# Editing a minibinder against a dioxygenase beta subunit

The target was the beta subunit of an aromatic-ring-hydroxylating dioxygenase from Pseudomonadota. Its site combined a leucine-rich loop and strand with neighboring helices and a loop near the C-terminus.

Target sequence: MTGTPRGVSPEMHLEVTMLFEEYGRLLDADSLEEWTTLFVPDCRYEIMSRENIEQNLPLSLMLCDSRDMLDDRVYSLREANVFNIHYDCHIIGPVRVTPQGDGWTATAAYSLFQSIQAGETRLFSVGRYHAELRRVDTVLRIVRMRVVVDTGAILTLLATPI

The starting 90-residue minibinder: MSREFFKEVLDQFEIAFEKYKENKSLVLYKNILQGAYNYFFDEIYSLKSDNKELIERLQDILEEIVNSTEISEEEIEEGLDIIRELKKRV

Computed backbone of the complex, before any changes:
């Protein structure tokens, strides 16, 4: 199994791969309420620009410090008046998995395409996931997710998780 | 919202306001301030009433920035002063 650089088992690597696939699937399906259950209650979710990270500026485009806060954002999205119907497609690259303490860190590149009813499909966002993972009651859960976006100005992403 | 997280958010607001002041055409910092306006509002509401007037004025300033209203240098400086005052109180 190429792509397991730190000695995690092929089974562990597959499990993390499936988690990242499920992550993208739930977002693409607009199953946001189920998507938040991938996280532990005391999680952290943030979207940061690559530019700010490289400049050591601790600025987030989106920041939640708990699953309750993620749930609140999902609720707010459901209450917003949405006139622009769109369909997301996450393409998530191979994961790199490293043991860390009682859990793992994982990274993967992503490309997010967005299609509208008029037929246009566009590249909406590209970047990388940086995750901290832990096993909770036999299930792999996200403790921290940092989405590093390569583009610094995506106005619509402030409302929707990536 | 924990006190530590609230301090972190205020630190980010301060930096984002300074960057926005330096160049109002930098869309990145406007987007960061838009995120702060959209999501920080609900968390701030739970704060005690002794900060209410400062928080409400800051929200008004953020609303002007987010809605592309032309905002004066004096209002940006007022926003920074409010953020710094809130940081002292936390």
């Amino acid at each position: 199994m190429t792509g397991t650089p730190r000695g995690v088992s092929p089974e562990m690597h597959l499990e993390v791969t499936m988690l990242f696939e499920e992550y993208g699937r739930l977002l693409d399906a607009d199953s946001l309420e189920e998507w938040t259950t991938l996280f532990v209650p005391d999680c952290r979710y943030e979207i940061m620009s690559r530019e700010n990270i490289e400049q050591n500026l601790p600025l987030s485009l989106m920041l939640c410090d708990s699953r309750d806060m993620l749930d609140d954002r999902v609720y707010s999205l459901r209450e917003a008046n949405v006139f622009n119907i769109h369909y997301d497609c996450h393409i998530i690259g191979p994961v790199r998995v490293t043991p860390q303490g009682d859990g793992w860190t994982a990274t993967a590149a992503y490309s997010l395409f967005q299609s509208i009813q008029a037929g246009e499909t566009r590249l909406f966002s590209v970047g990388r996931y940086h995750a901290e993972l832990r096993r909770v009651d036999t299930v792999l859960r996200i403790v921290r997710m940092r989405v590093v976006v390569d583009t610094g100005a995506i106005l619509t992403l402030l409302a929707t998780p990536i | 919202m924990s006190r530590e997280f609230f301090k972190e958010v205020l630190d980010q607001f301060e930096i984002a306001f300074e960057k926005y002041k330096e160049n109002k055409s930098l869309v990145l910092y406007k987007n960061i301030l838009q995120g702060a306006y959209n999501y920080f509002f609900d968390e701030i509401y739970s704060l005690k009433s002794d900060n209410k007037e400062l928080i409400e004025r800051l929200q008004d300033i953020l609303e002007e920035i987010v809605n592309s209203t032309e905002i004066s240098e004096e209002e940006i400086e007022e926003g920074l002063d409010i953020i710094r005052e809130l940081k002292k109180r936390v």

All structures and outcomes here were computed, not measured. Each step edited the reference, meaning the best design so far. Edited residues always belong to the binder, and their contact partners to the target.

## The binder's helices along the leucine-rich loop

The first step changed tyrosine 29 to isoleucine and glutamine 34 to leucine, both in helix 2. Tyr29 had hydrogen-bonded to the target's Asn52 and rested against Leu59; Gln34 had no consistent partner. The binder was predicted to hold on far more loosely than the reference. No reliable placement emerged, possibly because isoleucine cannot supply tyrosine's hydrogen bond.

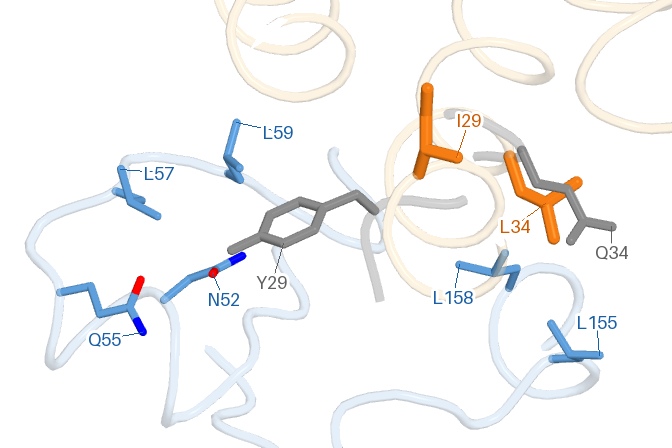
Tyrosine 29 to isoleucine and glutamine 34 to leucine, overlaid on the earlier pose near target Asn52 and Leu59, with old side chains gray, new ones orange and target residues blue. Here and below, any dashes link polar atoms that lie close in one sampled model; only those that persist from model to model count as bonds in the text.

In helix 1 came phenylalanine 5 to leucine and isoleucine 15 to threonine. Phe5 had lain against Leu63, Asp65 and Met69, and Ile15 against Pro58 and Leu59. The prediction, in short, was much worse binding. The pose became uncertain, perhaps because both edits removed nonpolar surface.

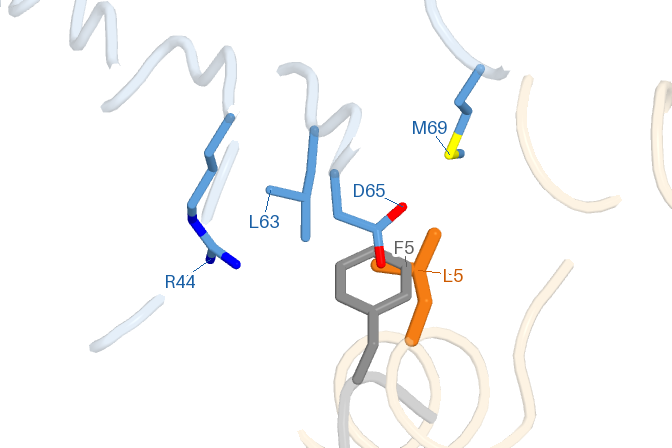
Phenylalanine 5 to leucine, beside target Leu63, Asp65 and Met69.

Next were glutamine 12 to methionine and alanine 36 to asparagine. Gln12, in helix 1, had touched Pro58 and Leu59 and hydrogen-bonded to the backbone of Pro58 and Ser60; Ala36, in helix 2, had no regular contact. The pair was computed to be a large improvement and entered the reference. Met12 lay against Leu59 and Ser60, Asn36 bonded to Ser60's backbone, and the binder's Tyr39 reached Met69. Plausibly, methionine suited the greasy loop while asparagine took over the backbone bonding.

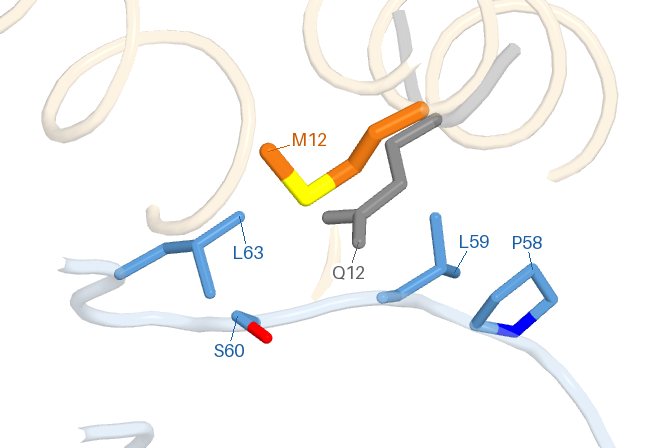
Glutamine 12 to methionine, near target Pro58, Leu59 and Ser60.

The following step changed asparagine 31 to alanine and leucine 62 to methionine. Asn31, in helix 2, had grazed Leu61, Ile154 and Leu155; Leu62, in helix 3, had no lasting contact. These edits were expected to weaken binding. Ala31 still brushed Leu61 and Leu155, and Met62 found no partner, so the contacts explained little.

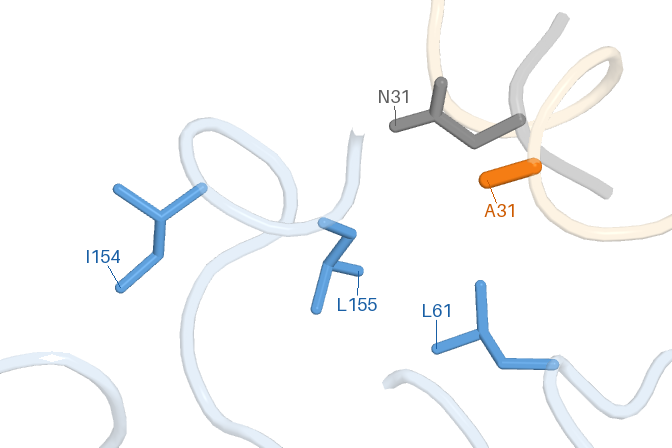
Asparagine 31 to alanine, near target Leu61, Ile154 and Leu155.

Tyrosine 29 to leucine came with asparagine 36 to glycine. Tyr29 had bonded to Glu51 and Asn52 and touched Leu59, while Asn36 had bonded to Ser60's backbone. Placed in the reference, the edits shifted predicted binding sharply for the worse. The binder had no dependable pose, probably reflecting the loss of hydrogen-bonding side chains; glycine may also have loosened the helix.

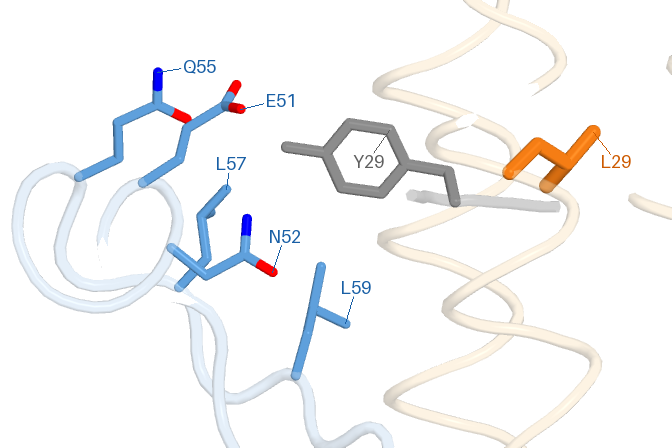
Tyrosine 29 to leucine, overlaid on the earlier pose near target Glu51, Asn52 and Leu59.

Asparagine 31 to alanine returned, now with serine 68 to glycine. Asn31 had only skimmed the target, and Ser68, in a loop, had no stable contact. The modelled binder held on more loosely than the reference. Ala31 remained peripheral, while the binder's Gly35 gained a backbone bond to Arg73 and its Lys19 left Leu57. Two setbacks sharing Ala31 suggested that asparagine mattered, although neither isolated it.

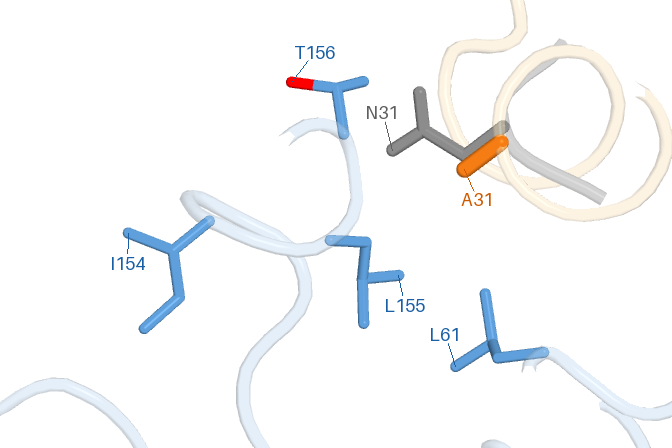
Asparagine 31 to alanine, near target Leu61, Leu155 and Thr156.

Back in helix 1, a step changed isoleucine 15 to leucine and alanine 16 to glutamate. Ile15 had covered Pro58 and Leu59, and Ala16 had just reached Leu59. The forecast was much worse binding. No trustworthy pose resulted; a charge beside the nonpolar loop may have been costly, though leucine's different shape could have contributed.

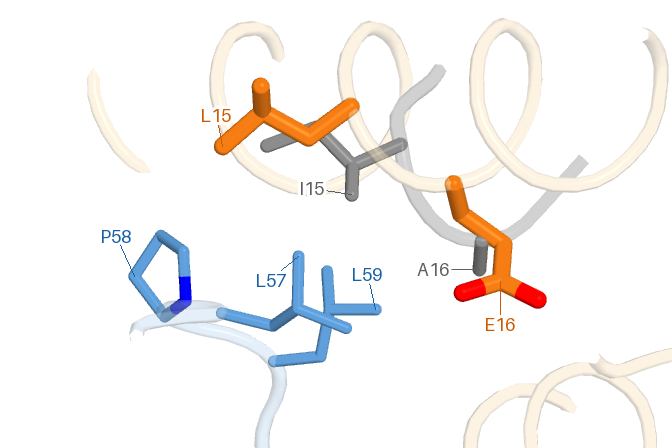
Isoleucine 15 to leucine and alanine 16 to glutamate, beside target Leu57, Pro58 and Leu59.

Then came isoleucine 15 to methionine and tyrosine 39 to isoleucine. Ile15 had touched Pro58 and Leu59; Tyr39, in helix 2, had leaned on Met69 and Arg73 and bonded to Met69's backbone. This was a predicted improvement and became the reference. Met15 spanned Leu57, Pro58 and Leu59, and Ile39 kept Met69, although the binder's Lys19 stopped packing against Leu57. New hydrogen bonds joined the binder's Gly35, Asn36 and Asn38 to Arg73, Leu63's backbone and Ser76, respectively. Methionine's reach may have covered the loop better, while a smaller nonpolar residue at 39 perhaps let helix 2 settle closer.

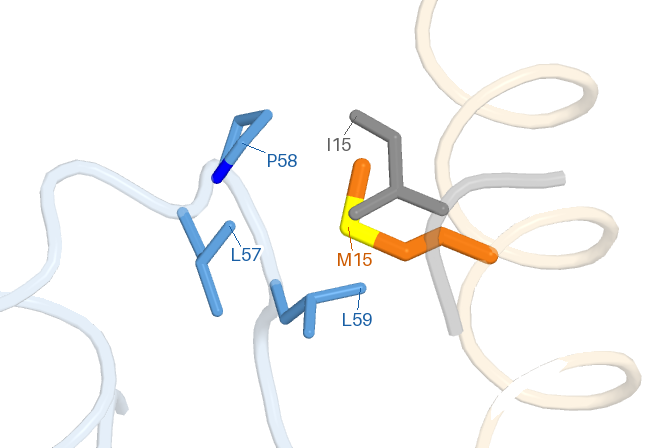
Isoleucine 15 to methionine, beside target Leu57, Pro58 and Leu59.

## The face of helix 2 and the salt bridge

The next step changed isoleucine 32 to valine and glutamine 34 to asparagine. Ile32 had sat against Leu59, Ser60 and Leu61, and Gln34 had brushed Leu157. Adding these edits was expected to make binding much weaker. Val32 kept only Ser60, the binder's Leu28 lost Ser49 and Leu61, and its Tyr29 lost the Asn52 bond. New packing of Asn34 on Leu157 and the binder's Val27 on Ala153 apparently could not compensate.

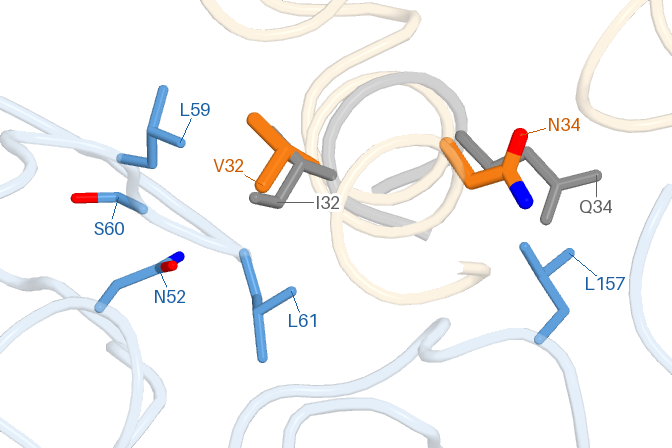
Isoleucine 32 to valine and glutamine 34 to asparagine, near target Leu59, Ser60, Leu61 and Leu157.

Glutamate 8 to tyrosine was paired with leucine 28 to proline. Glu8, in helix 1, had formed a salt bridge with Arg44; Leu28, in helix 2, had nestled against Ser49, Leu61 and Gly152. Computed binding shifted very unfavorably. The binder could not be placed with confidence, and either the lost charge pair or proline's strain on the helix could have been responsible.

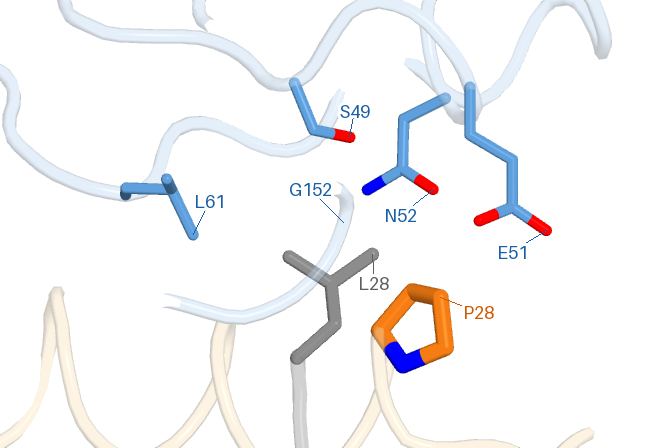
Leucine 28 to proline, near target Ser49, Leu61 and Gly152.

Another step combined isoleucine 32 to valine with isoleucine 39 to asparagine. Ile32 had contacted Leu59 through Leu61, and Ile39 had touched Met69. The predicted hold was far looser than the reference's. Val32 lost Leu61, while Asn39 touched Met69 and Arg73. Hydrogen bonds from the binder's Tyr29, Asn31 and Asn38 to Asn52, Gly152 and Ser76 disappeared. Both valine variants lost the Asn52 bond, suggesting that isoleucine's extra carbon helped seat the helix.

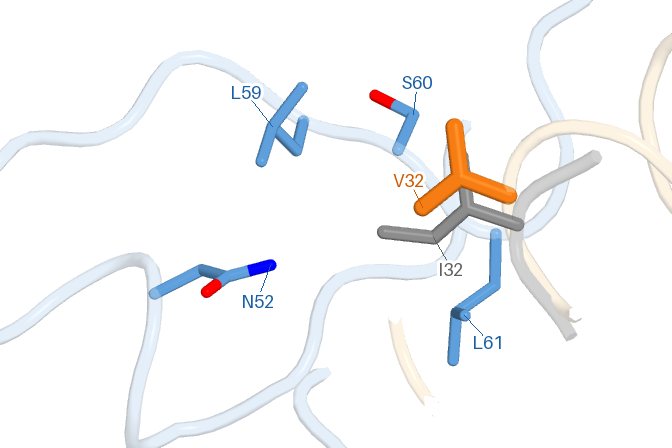
Isoleucine 32 to valine, near target Asn52, Leu59, Ser60 and Leu61.

## The ends of helix 2 and their neighbors

Leucine 28 to proline was next joined by phenylalanine 41 to valine. Leu28 had met Ser49, Leu61 and Gly152, while Phe41, farther along helix 2, had rested on Asp72 and Tyr75. In brief, much worse binding was predicted. Pro28 touched Gly152 and Ala153, Val41 had no steady partner, and the bonds to target Asn52 and Gly152 were lost. The smaller side chains may have loosened both ends of the helix.

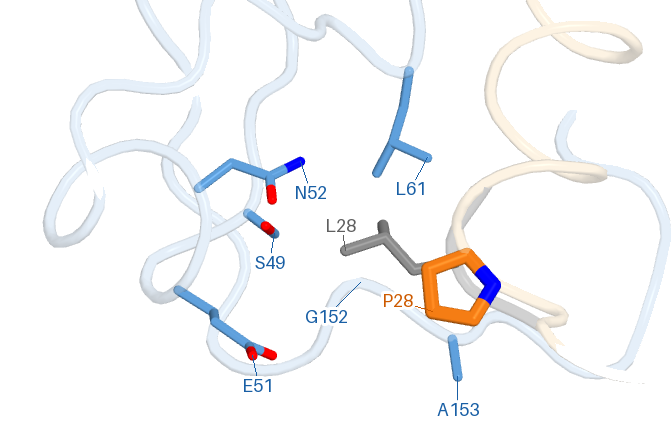
Leucine 28 to proline, near target Ser49, Gly152 and Ala153.

Lysine 19 to methionine, in helix 1, accompanied isoleucine 39 to asparagine. Lys19 had lightly touched Leu57, and Ile39 had lain on Met69. The pair was computed to be a large setback. With no reliable pose, the cause was unclear, but both Asn39 results fitted a preference for nonpolar surface beside the target's Met69.

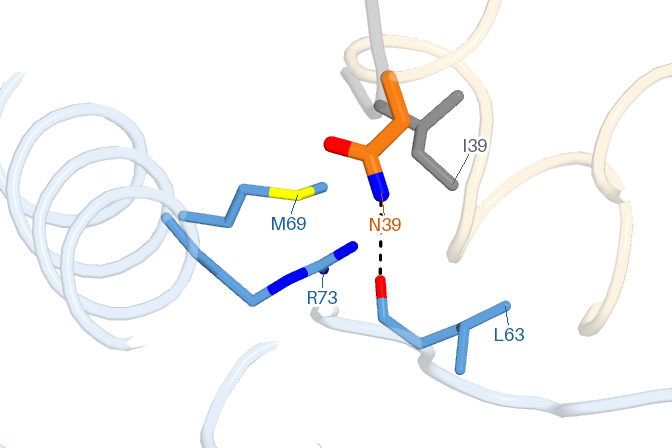
Isoleucine 39 to asparagine, near target Leu63, Met69 and Arg73.

A further step changed alanine 16 to aspartate and leucine 28 to phenylalanine. Ala16 had grazed Leu59, and Leu28 had fitted against Ser49, Leu61 and Gly152. These edits were expected to weaken binding greatly. No convincing placement appeared. Aspartate, like glutamate earlier, may have been ill suited beside leucine, or the aromatic ring may have been too bulky.

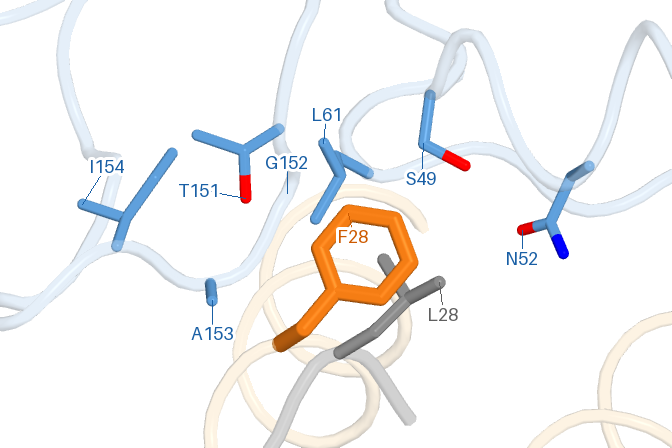
Leucine 28 to phenylalanine, overlaid on the earlier pose near target Ser49, Leu61 and Gly152.

Glutamate 8 to phenylalanine came with asparagine 36 to serine. Glu8 had paired with Arg44, and Asn36 had bonded to the backbone of Ser60 and Leu63. The edits moved modelled binding steeply downward. The pose was unresolved; phenylalanine cannot form a salt bridge, and serine was perhaps too short to bridge both backbone sites.

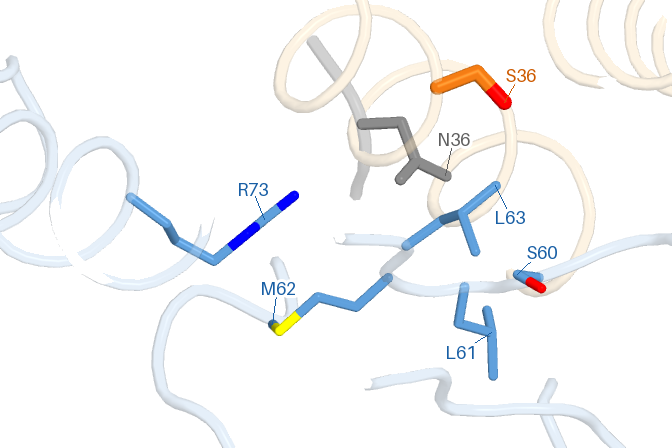
Asparagine 36 to serine, overlaid on the earlier pose near target Ser60 and Leu63.

Leucine 28 to glutamine was tried with asparagine 38 to glycine. Leu28 had touched Ser49, Leu61 and Gly152, and Asn38 had bonded to Ser76. The binder was predicted to hold on more loosely than the reference. Gln28 retained only Gly152, Gly38 had no regular contact, and the binder lost its Asn52 bond and Tyr75 packing. Poorer nonpolar fit and the missing amide at 38 were both plausible causes.

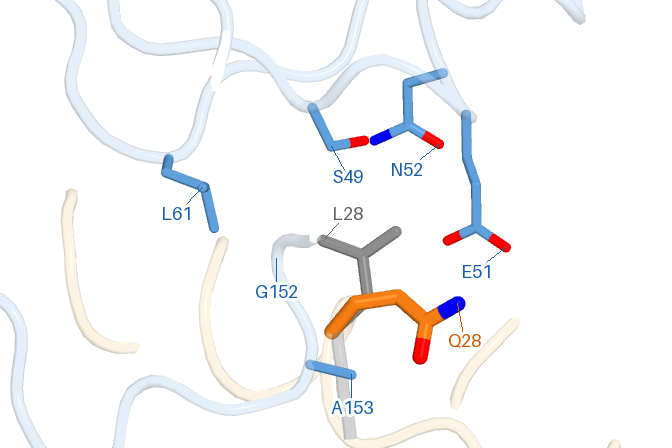
Leucine 28 to glutamine, near target Ser49, Leu61 and Gly152.

## The whole interface

The best design carried glutamine 12 to methionine, isoleucine 15 to methionine, alanine 36 to asparagine and tyrosine 39 to isoleucine. Its interface was confidently modelled, and its predicted binding was far better than the starting design's.

Final sequence: MSREFFKEVLDMFEMAFEKYKENKSLVLYKNILQGNYNIFFDEIYSLKSDNKELIERLQDILEEIVNSTEISEEEIEEGLDIIRELKKRV

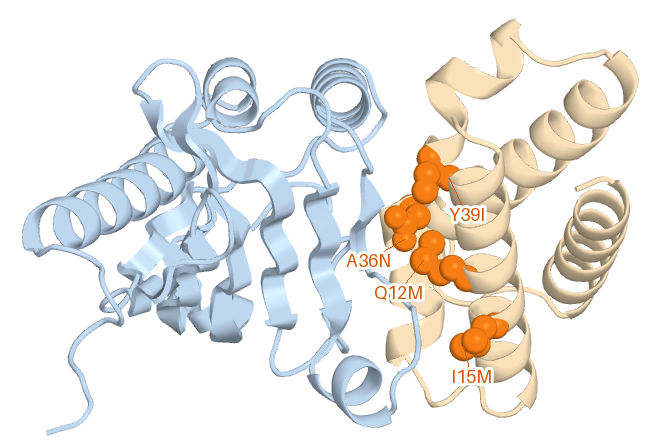
The final complex, with the target pale blue, the binder pale orange and side chains that differ from the start as orange spheres.

Because edits came in pairs, preferences at single positions remained inferences. The predictions favored nonpolar cover for the target's Leu57 through Leu63, supplied by the binder's Phe5, Met12, Met15, Leu28 and Ile32, with Ile39 against Met69 and Phe41 against Tyr75. Around that packing, they favored polar partners: the binder's Glu8 for Arg44, Tyr29 for Asn52, Asn38 for Ser76, and Asn31 and Asn36 for exposed target backbone.

They disfavored designs with an acid at binder position 16, proline, phenylalanine or glutamine at 28, a shorter side chain at 32 or asparagine at 39, along with those that gave up the polar partners.